Interviewer: A lone arginine stands among the many acidic residues of this site on our target, a DUF1048 domain-containing protein from Streptosporangiaceae.

The target sequence is MAAESNEPKSRYRQYLEMVTGPIEDKKRYRQFKARTEQLPANYHTAIEALQRYMQYFAPGDADSLLTMLEDLADLFEQSAADGIPIREVVGEDPVEFAETFLRNYPAGHWIGRERERLSNAIDRATGDKQ

The starting minibinder, 79 residues long, is SKNYKFGRKVFKKLLKEGEEAAIEWAKNASIEELEEVINYLLEMKAKGEHKKYSLKQRRLIYKIHISLTSRYRQKKKAQ

Folding the sequences together gives this model.
Amino acid sequence: MAAESNEPKSRYRQYLEMVTGPIEDKKRYRQFKARTEQLPANYHTAIEALQRYMQYFAPGDADSLLTMLEDLADLFEQSAADGIPIREVVGEDPVEFAETFLRNYPAGHWIGRERERLSNAIDRATGDKQ
Amino acid sequence: SKNYKFGRKVFKKLLKEGEEAAIEWAKNASIEELEEVINYLLEMKAKGEHKKYSLKQRRLIYKIHISLTSRYRQKKKAQ
């Protein structure tokens, strides 16, 4: 770092790349998994099922996905600590629970926009309907 | 202070109205308004005051807290 002190932006970029890479994403995910493993067994089973379902609809960037998972762990940890039964946490329709939870994270709201972007890009590439 | 009174008032409204109302309120709230309610929720939980509510209400309190912090983070990113 000292050898490159003459280039402030280059120094900043090098530092940012060193401290903010995929290693931080892997650490956050491992910490999330460790949190779920400390839950009582039935809560652990439920949060894993929810994670599996919601990941297919989750935000496209890693930070938003990890934030969603961390928030889900917060909910289950607080609920288990309070003795709130899993059925009370998720209700009678776990898909409805998962979809309401996902509404707090924007990825599910723009699948239609992504479909439109694809159509427009193909139209542009073929010269159709400008 | 008045910040605490604002946070408490909004929290009580959202607790009465439910999770959908919290999602909708957060969409229209300023970053500062979100901070005030989030800070109230953090203080209430730190003091153990949330334990005076029923288990069903505490479930809703946790969901409200998540909805507000999620929107707060989203608005901060857009700044």

How do they meet?

Designer: Every structure and binding effect here is computed, not measured. That arginine, target R103, pairs with E20 on binder helix 2. Most other contacts come from binder helix 4, which runs past target D71 and D82 and over hydrophobic L75, F97 and F101. Each round mutates the best binder so far, the reference.

Interviewer: What affinity change is expected for R59->W?

Designer: A predicted decrease. On helix 4, R59 rests against target I84 and E88 and hydrogen-bonds to the E88 backbone. Tryptophan reaches target L75, V89 and F97 instead, while binder E19 loses target T100 and binder K63 loses its bond to the V89 backbone. The bulky ring may unsettle the fit.

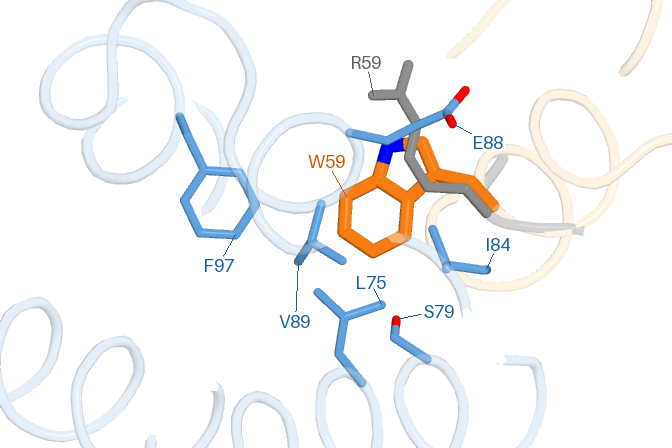
R59->W, with the old side chain gray, the new one orange, and target residues including L75, E88, V89 and F97 blue. Only one of the repeated predictions is pictured each time, with dashes for its possible hydrogen bonds; only those that persist from model to model count as bonds in the text.

Interviewer: Should I worry about R73->F?

Designer: Yes, binding is predicted to worsen sharply. R73, on helix 4, lies against target T67 and forms a salt bridge with D71. Phenylalanine cannot pair with that acid, and the variant has no reliable placement.

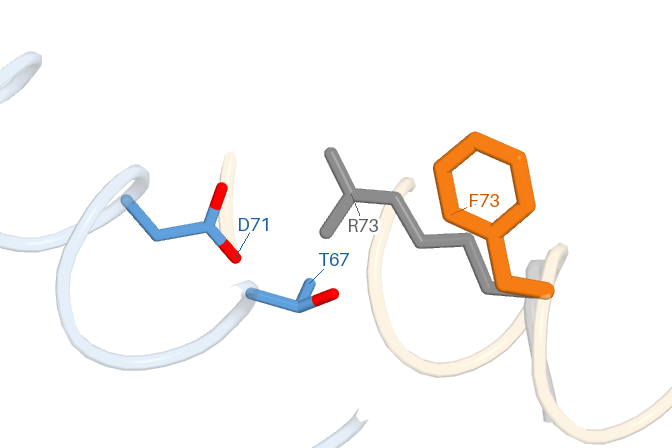
R73->F laid onto the reference pose, beside target T67 and D71.

Interviewer: Is Y62->L enhancing, neutral or detrimental?

Designer: Strongly detrimental, by prediction. This helix 4 tyrosine sits against target Q78 and D82 and hydrogen-bonds to D82. Leucine lacks both ring and hydroxyl, and either loss could matter, but its binding mode is uncertain.

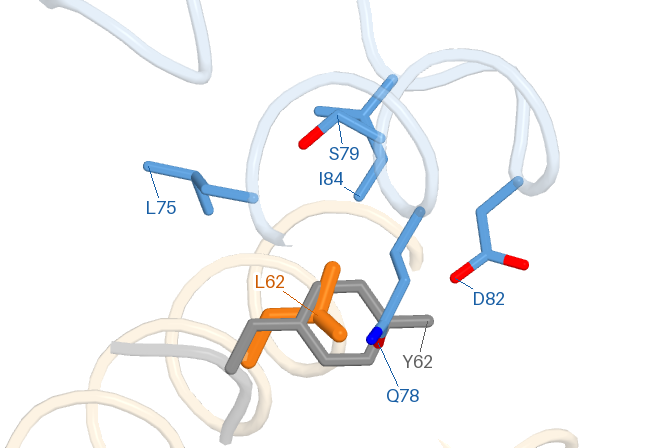
Y62->L near target L75, Q78 and D82.

Interviewer: What should L55->G do to affinity?

Designer: Lower it, in the model. L55, on helix 4, leans on target I84, whereas glycine only grazes I84 and E88. It probably gives up hydrophobic contact and may loosen the helix.

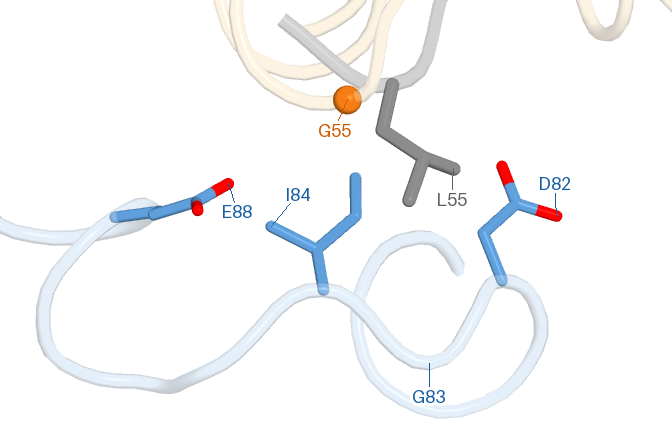
L55->G near target I84 and E88.

Interviewer: Is R73->L cause for concern?

Designer: Yes, predicted binding weakens. Leucine touches target D71 without a salt bridge, the T67 contact goes, and the binder sits differently. The charge pair may help position it.

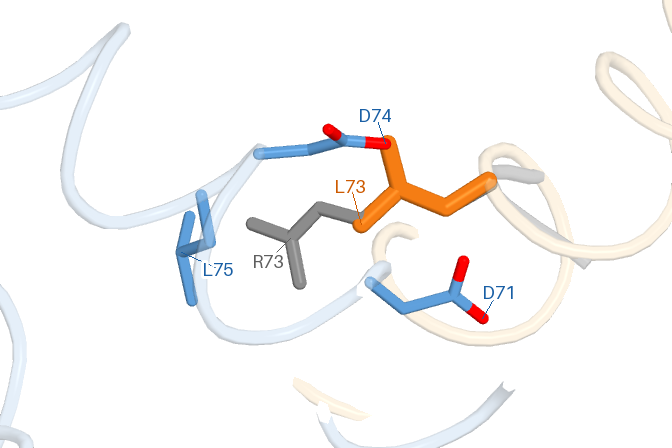
R73->L with the old binder laid onto the new pose, near target D71, D74 and L75.

Interviewer: How would you classify R73->M?

Designer: As very detrimental to computed binding, with no trustworthy arrangement. Methionine is long and flexible like arginine, which suggests that reach alone cannot replace the charge facing target D71.

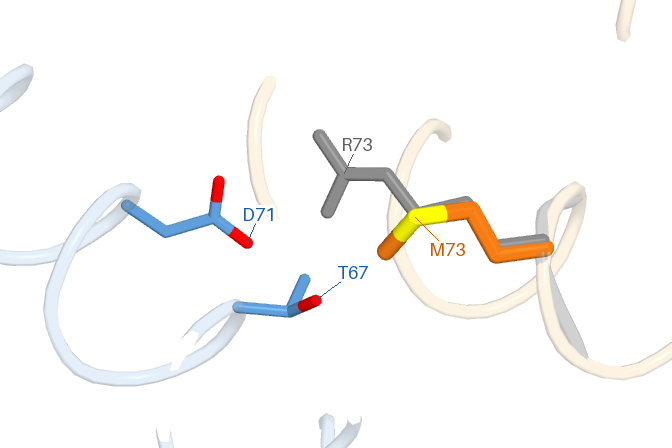
R73->M laid onto the reference pose, beside target T67 and D71.

Interviewer: What is expected from E20->W, K45->S and I66->F together?

Designer: A large drop in predicted affinity. In the reference, E20 pairs with target R103, K45 on helix 3 hydrogen-bonds to target Q78, and I66 on helix 4 nestles against target D71, L75 and F101. The variant cannot be placed reliably, and no single mutation can be blamed.

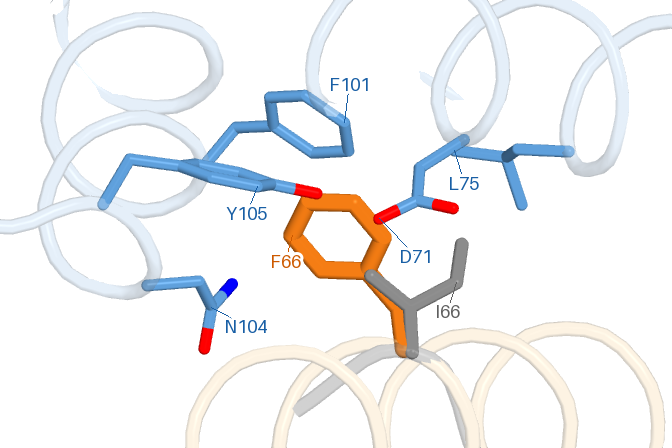
I66->F laid onto the reference pose, near target D71, L75 and F101.

Interviewer: Could R73->Y hurt binding?

Designer: Yes, badly, the prediction says. No convincing complex emerges. Tyrosine can donate a hydrogen bond, but that seems a poor substitute for the salt bridge to target D71.

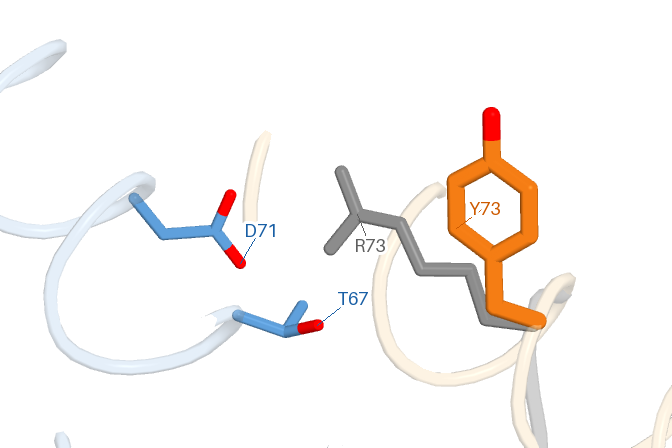
R73->Y laid onto the reference pose, beside target T67 and D71.

Interviewer: Enhancing, neutral or detrimental for R71->Q?

Designer: Strongly enhancing, by prediction, and it becomes the reference. Binder R71, on helix 4, has no lasting target contact, and glutamine only brushes target N104. The contacts don't explain so large a gain.

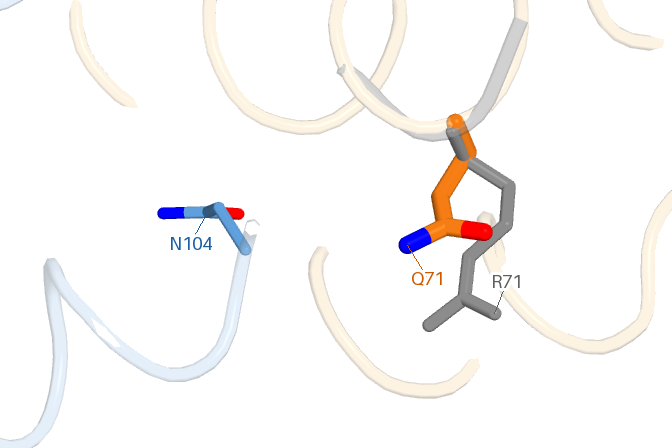
R71->Q beside target N104.

Interviewer: What change is expected with E19->Q, K27->L and L42->K?

Designer: An increase in modelled affinity, so all three carry forward. On helix 2, E19 rests on target T100, while glutamine skims T100 and N104. K27 lies near target R103, and leucine removes that like charge without making a steady contact. Position 42, on helix 3, has no steady contact either way. Reduced repulsion is plausible, but the mutations aren't separated.

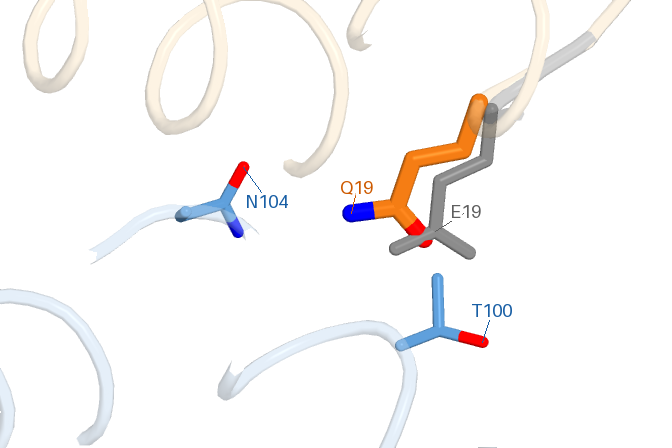
E19->Q beside target T100 and N104.

Interviewer: Should I be uneasy about E24->K, K63->R and S70->T?

Designer: Yes, predicted binding falls steeply. On helix 2, lysine forfeits the salt bridge from E24 to target R103. On helix 4, R63 keeps target F97 but loses L75 and the V89 backbone bond, while T70 touches target N104 and Y105 without serine's bond to the N104 backbone. Binder R58 also lets go of target D82. Any of these could contribute.

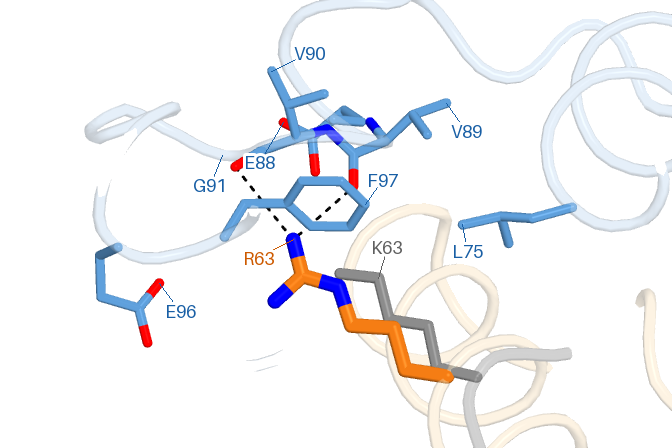
K63->R near target L75, V89 and F97.

Interviewer: How does R58->P classify?

Designer: Severely detrimental in the model. Proline touches target I84 in place of arginine's packing and salt bridge with D82. Binder L55 loses I84, though binder I23 gains target N104. Besides removing the charge, proline may distort helix 4.

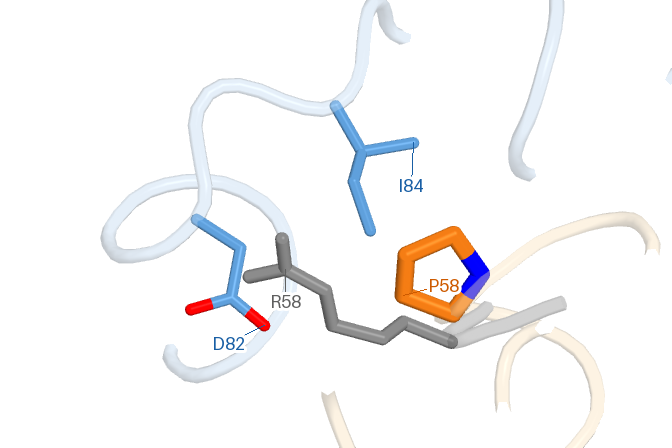
R58->P beside target D82 and I84.

Interviewer: What is the expected change for R73->G?

Designer: A decrease in computed affinity. Without a side chain, the contact with target T67 and the salt bridge to D71 both vanish, which probably accounts for it.

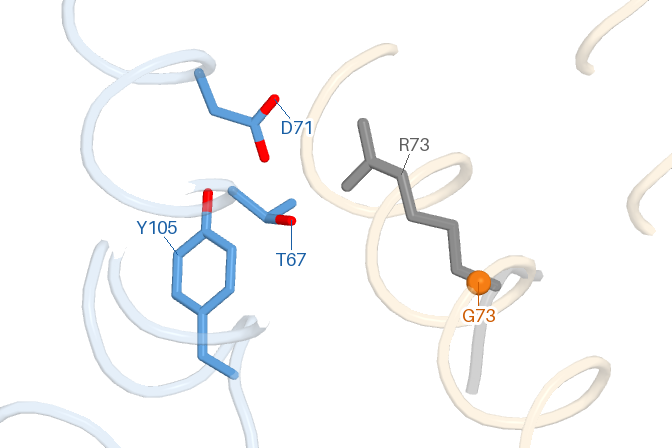
R73->G near target T67, D71 and Y105.

Interviewer: Is I66->V anything to worry about?

Designer: Yes, binding is predicted to be much weaker. Valine still meets target D71, L75 and F101, but binder S70 stops packing against target N104, and binder R73 against target T67. One carbon fewer may change how the helix settles.

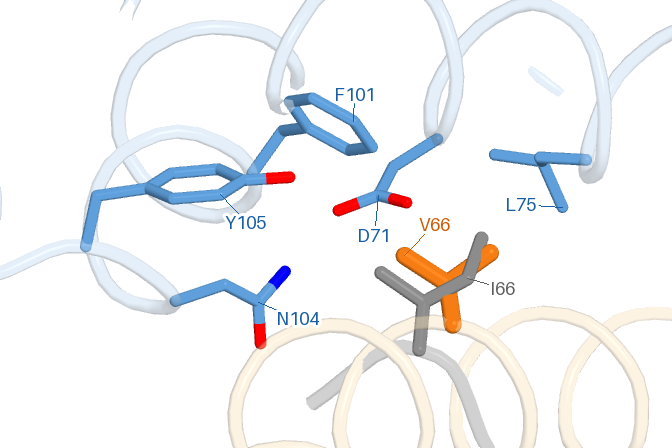
I66->V near target D71, L75 and F101.

Interviewer: How would you class R73->L on the current reference?

Designer: Highly detrimental, by prediction. Leucine meets target L75 instead of T67 and D71, and binder R58 loses its packing against target D82. Hydrophobic contact again seems unable to replace the salt bridge.

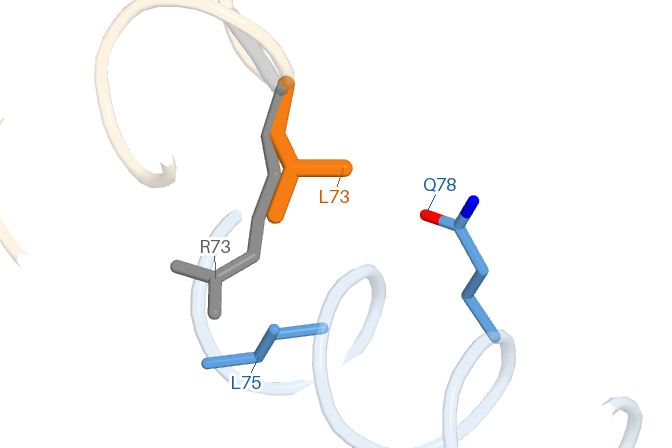
R73->L with the old binder laid onto the new pose, near target L75 and Q78.

Interviewer: What affinity change should S67->A bring?

Designer: None to speak of is predicted, so the reference stays. This helix 4 serine hydrogen-bonds to target N104, which alanine hardly reaches. Binder I23 gains contact with N104, so the bond may be dispensable or compensated.

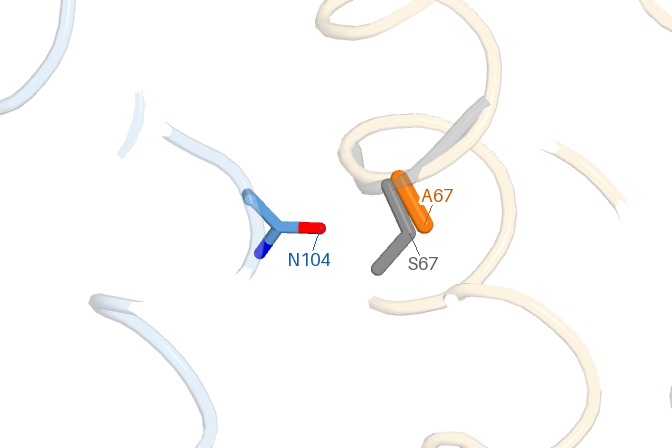
S67->A beside target N104.

Interviewer: Might Q19->R damage binding?

Designer: Yes, a large loss is predicted. Glutamine lightly touches target T100 and N104, and the arginine variant has no dependable placement. Extra bulk or repulsion from target R103 is conceivable, but the contacts can't settle it.

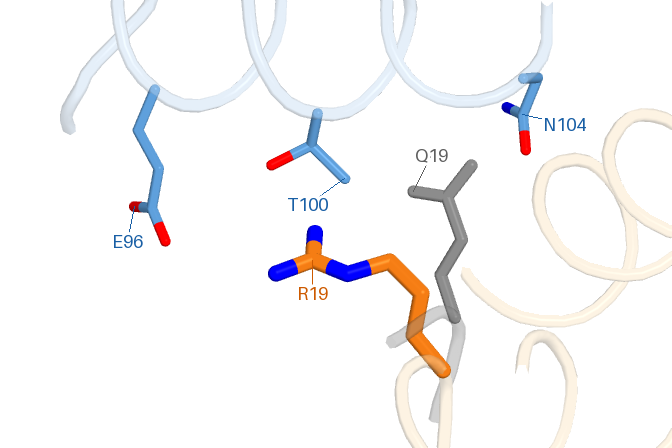
Q19->R near target E96, T100 and N104.

Interviewer: Is K63->L enhancing, neutral or detrimental?

Designer: Enhancing, in the prediction, and it joins the reference. Lysine lies against target L75 and F97 and bonds to the V89 backbone. Leucine sits against L75 and F101, while binder R59 takes over the bond and packs against V89. A nonpolar side chain probably suits this hydrophobic patch better.

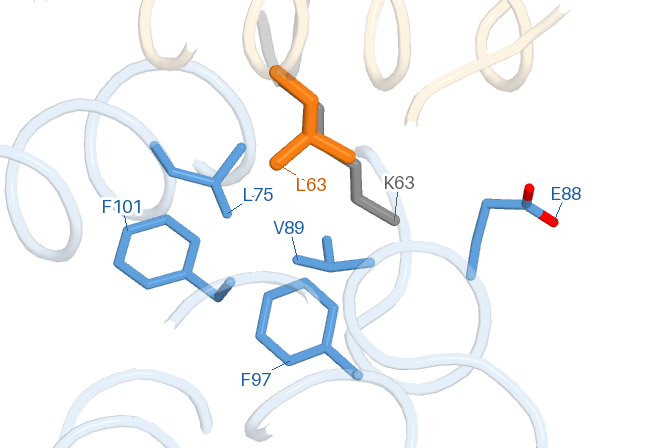
K63->L near target L75, V89, F97 and F101.

Interviewer: What change is expected for R59->L?

Designer: Essentially none in computed affinity, and the reference keeps arginine. Leucine retains contact with target E88 and V89 without the backbone bonds, and binder L63 loses target F101. Packing may matter more here than those bonds.

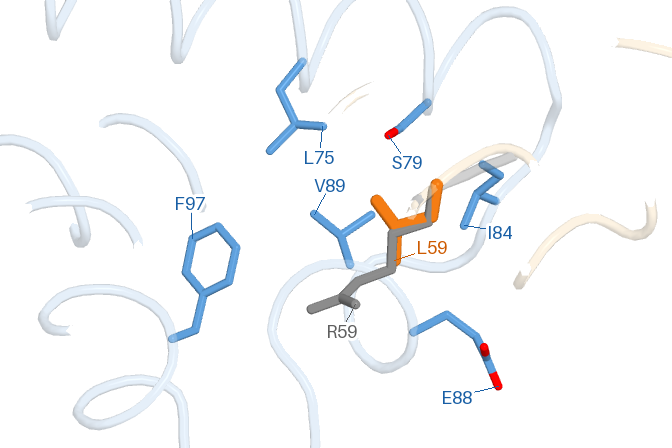
R59->L near target I84, E88 and V89.

Interviewer: Which design ranks best overall?

Designer: The one carrying E19->Q, K27->L, L42->K, K63->L and R71->Q. It ranks far above the start, with a confidently predicted interface.

Its sequence is SKNYKFGRKVFKKLLKEGQEAAIEWALNASIEELEEVINYLKEMKAKGEHKKYSLKQRRLIYLIHISLTSQYRQKKKAQ

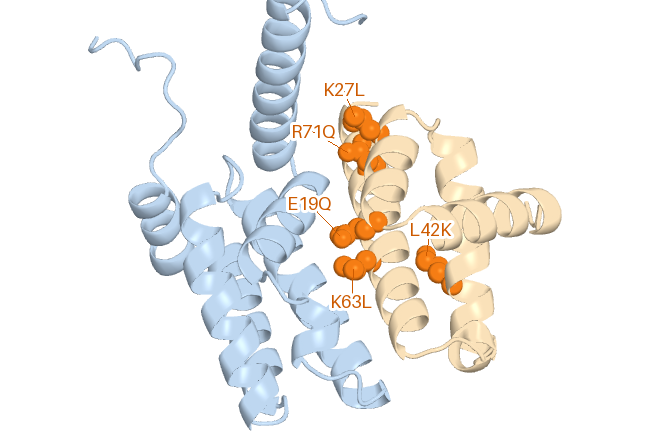
The whole final complex, with the target pale blue, the binder pale orange, and side chains that differ from the start as orange spheres.

Interviewer: So what does this target want from a binder?

Designer: The predictions favor a helix with a hydrophobic center and charged flanks. Binder L63 and I66 cover the patch around target L75 and F101, and binder L55 covers target I84. Arginines at 58 and 73 pair with target D82 and D71, and tyrosine at 62 bonds to D82. Binder E20 and E24 meet target R103, and binder S70 bonds to target N104, though none is varied alone.

Binder position 59 tolerates leucine, 67 tolerates alanine, and 71 prefers glutamine to arginine. The predictions argue against uncharged residues at 73, valine at 66, leucine at 62, tryptophan at 59, proline at 58, glycine at 55 and arginine at 19.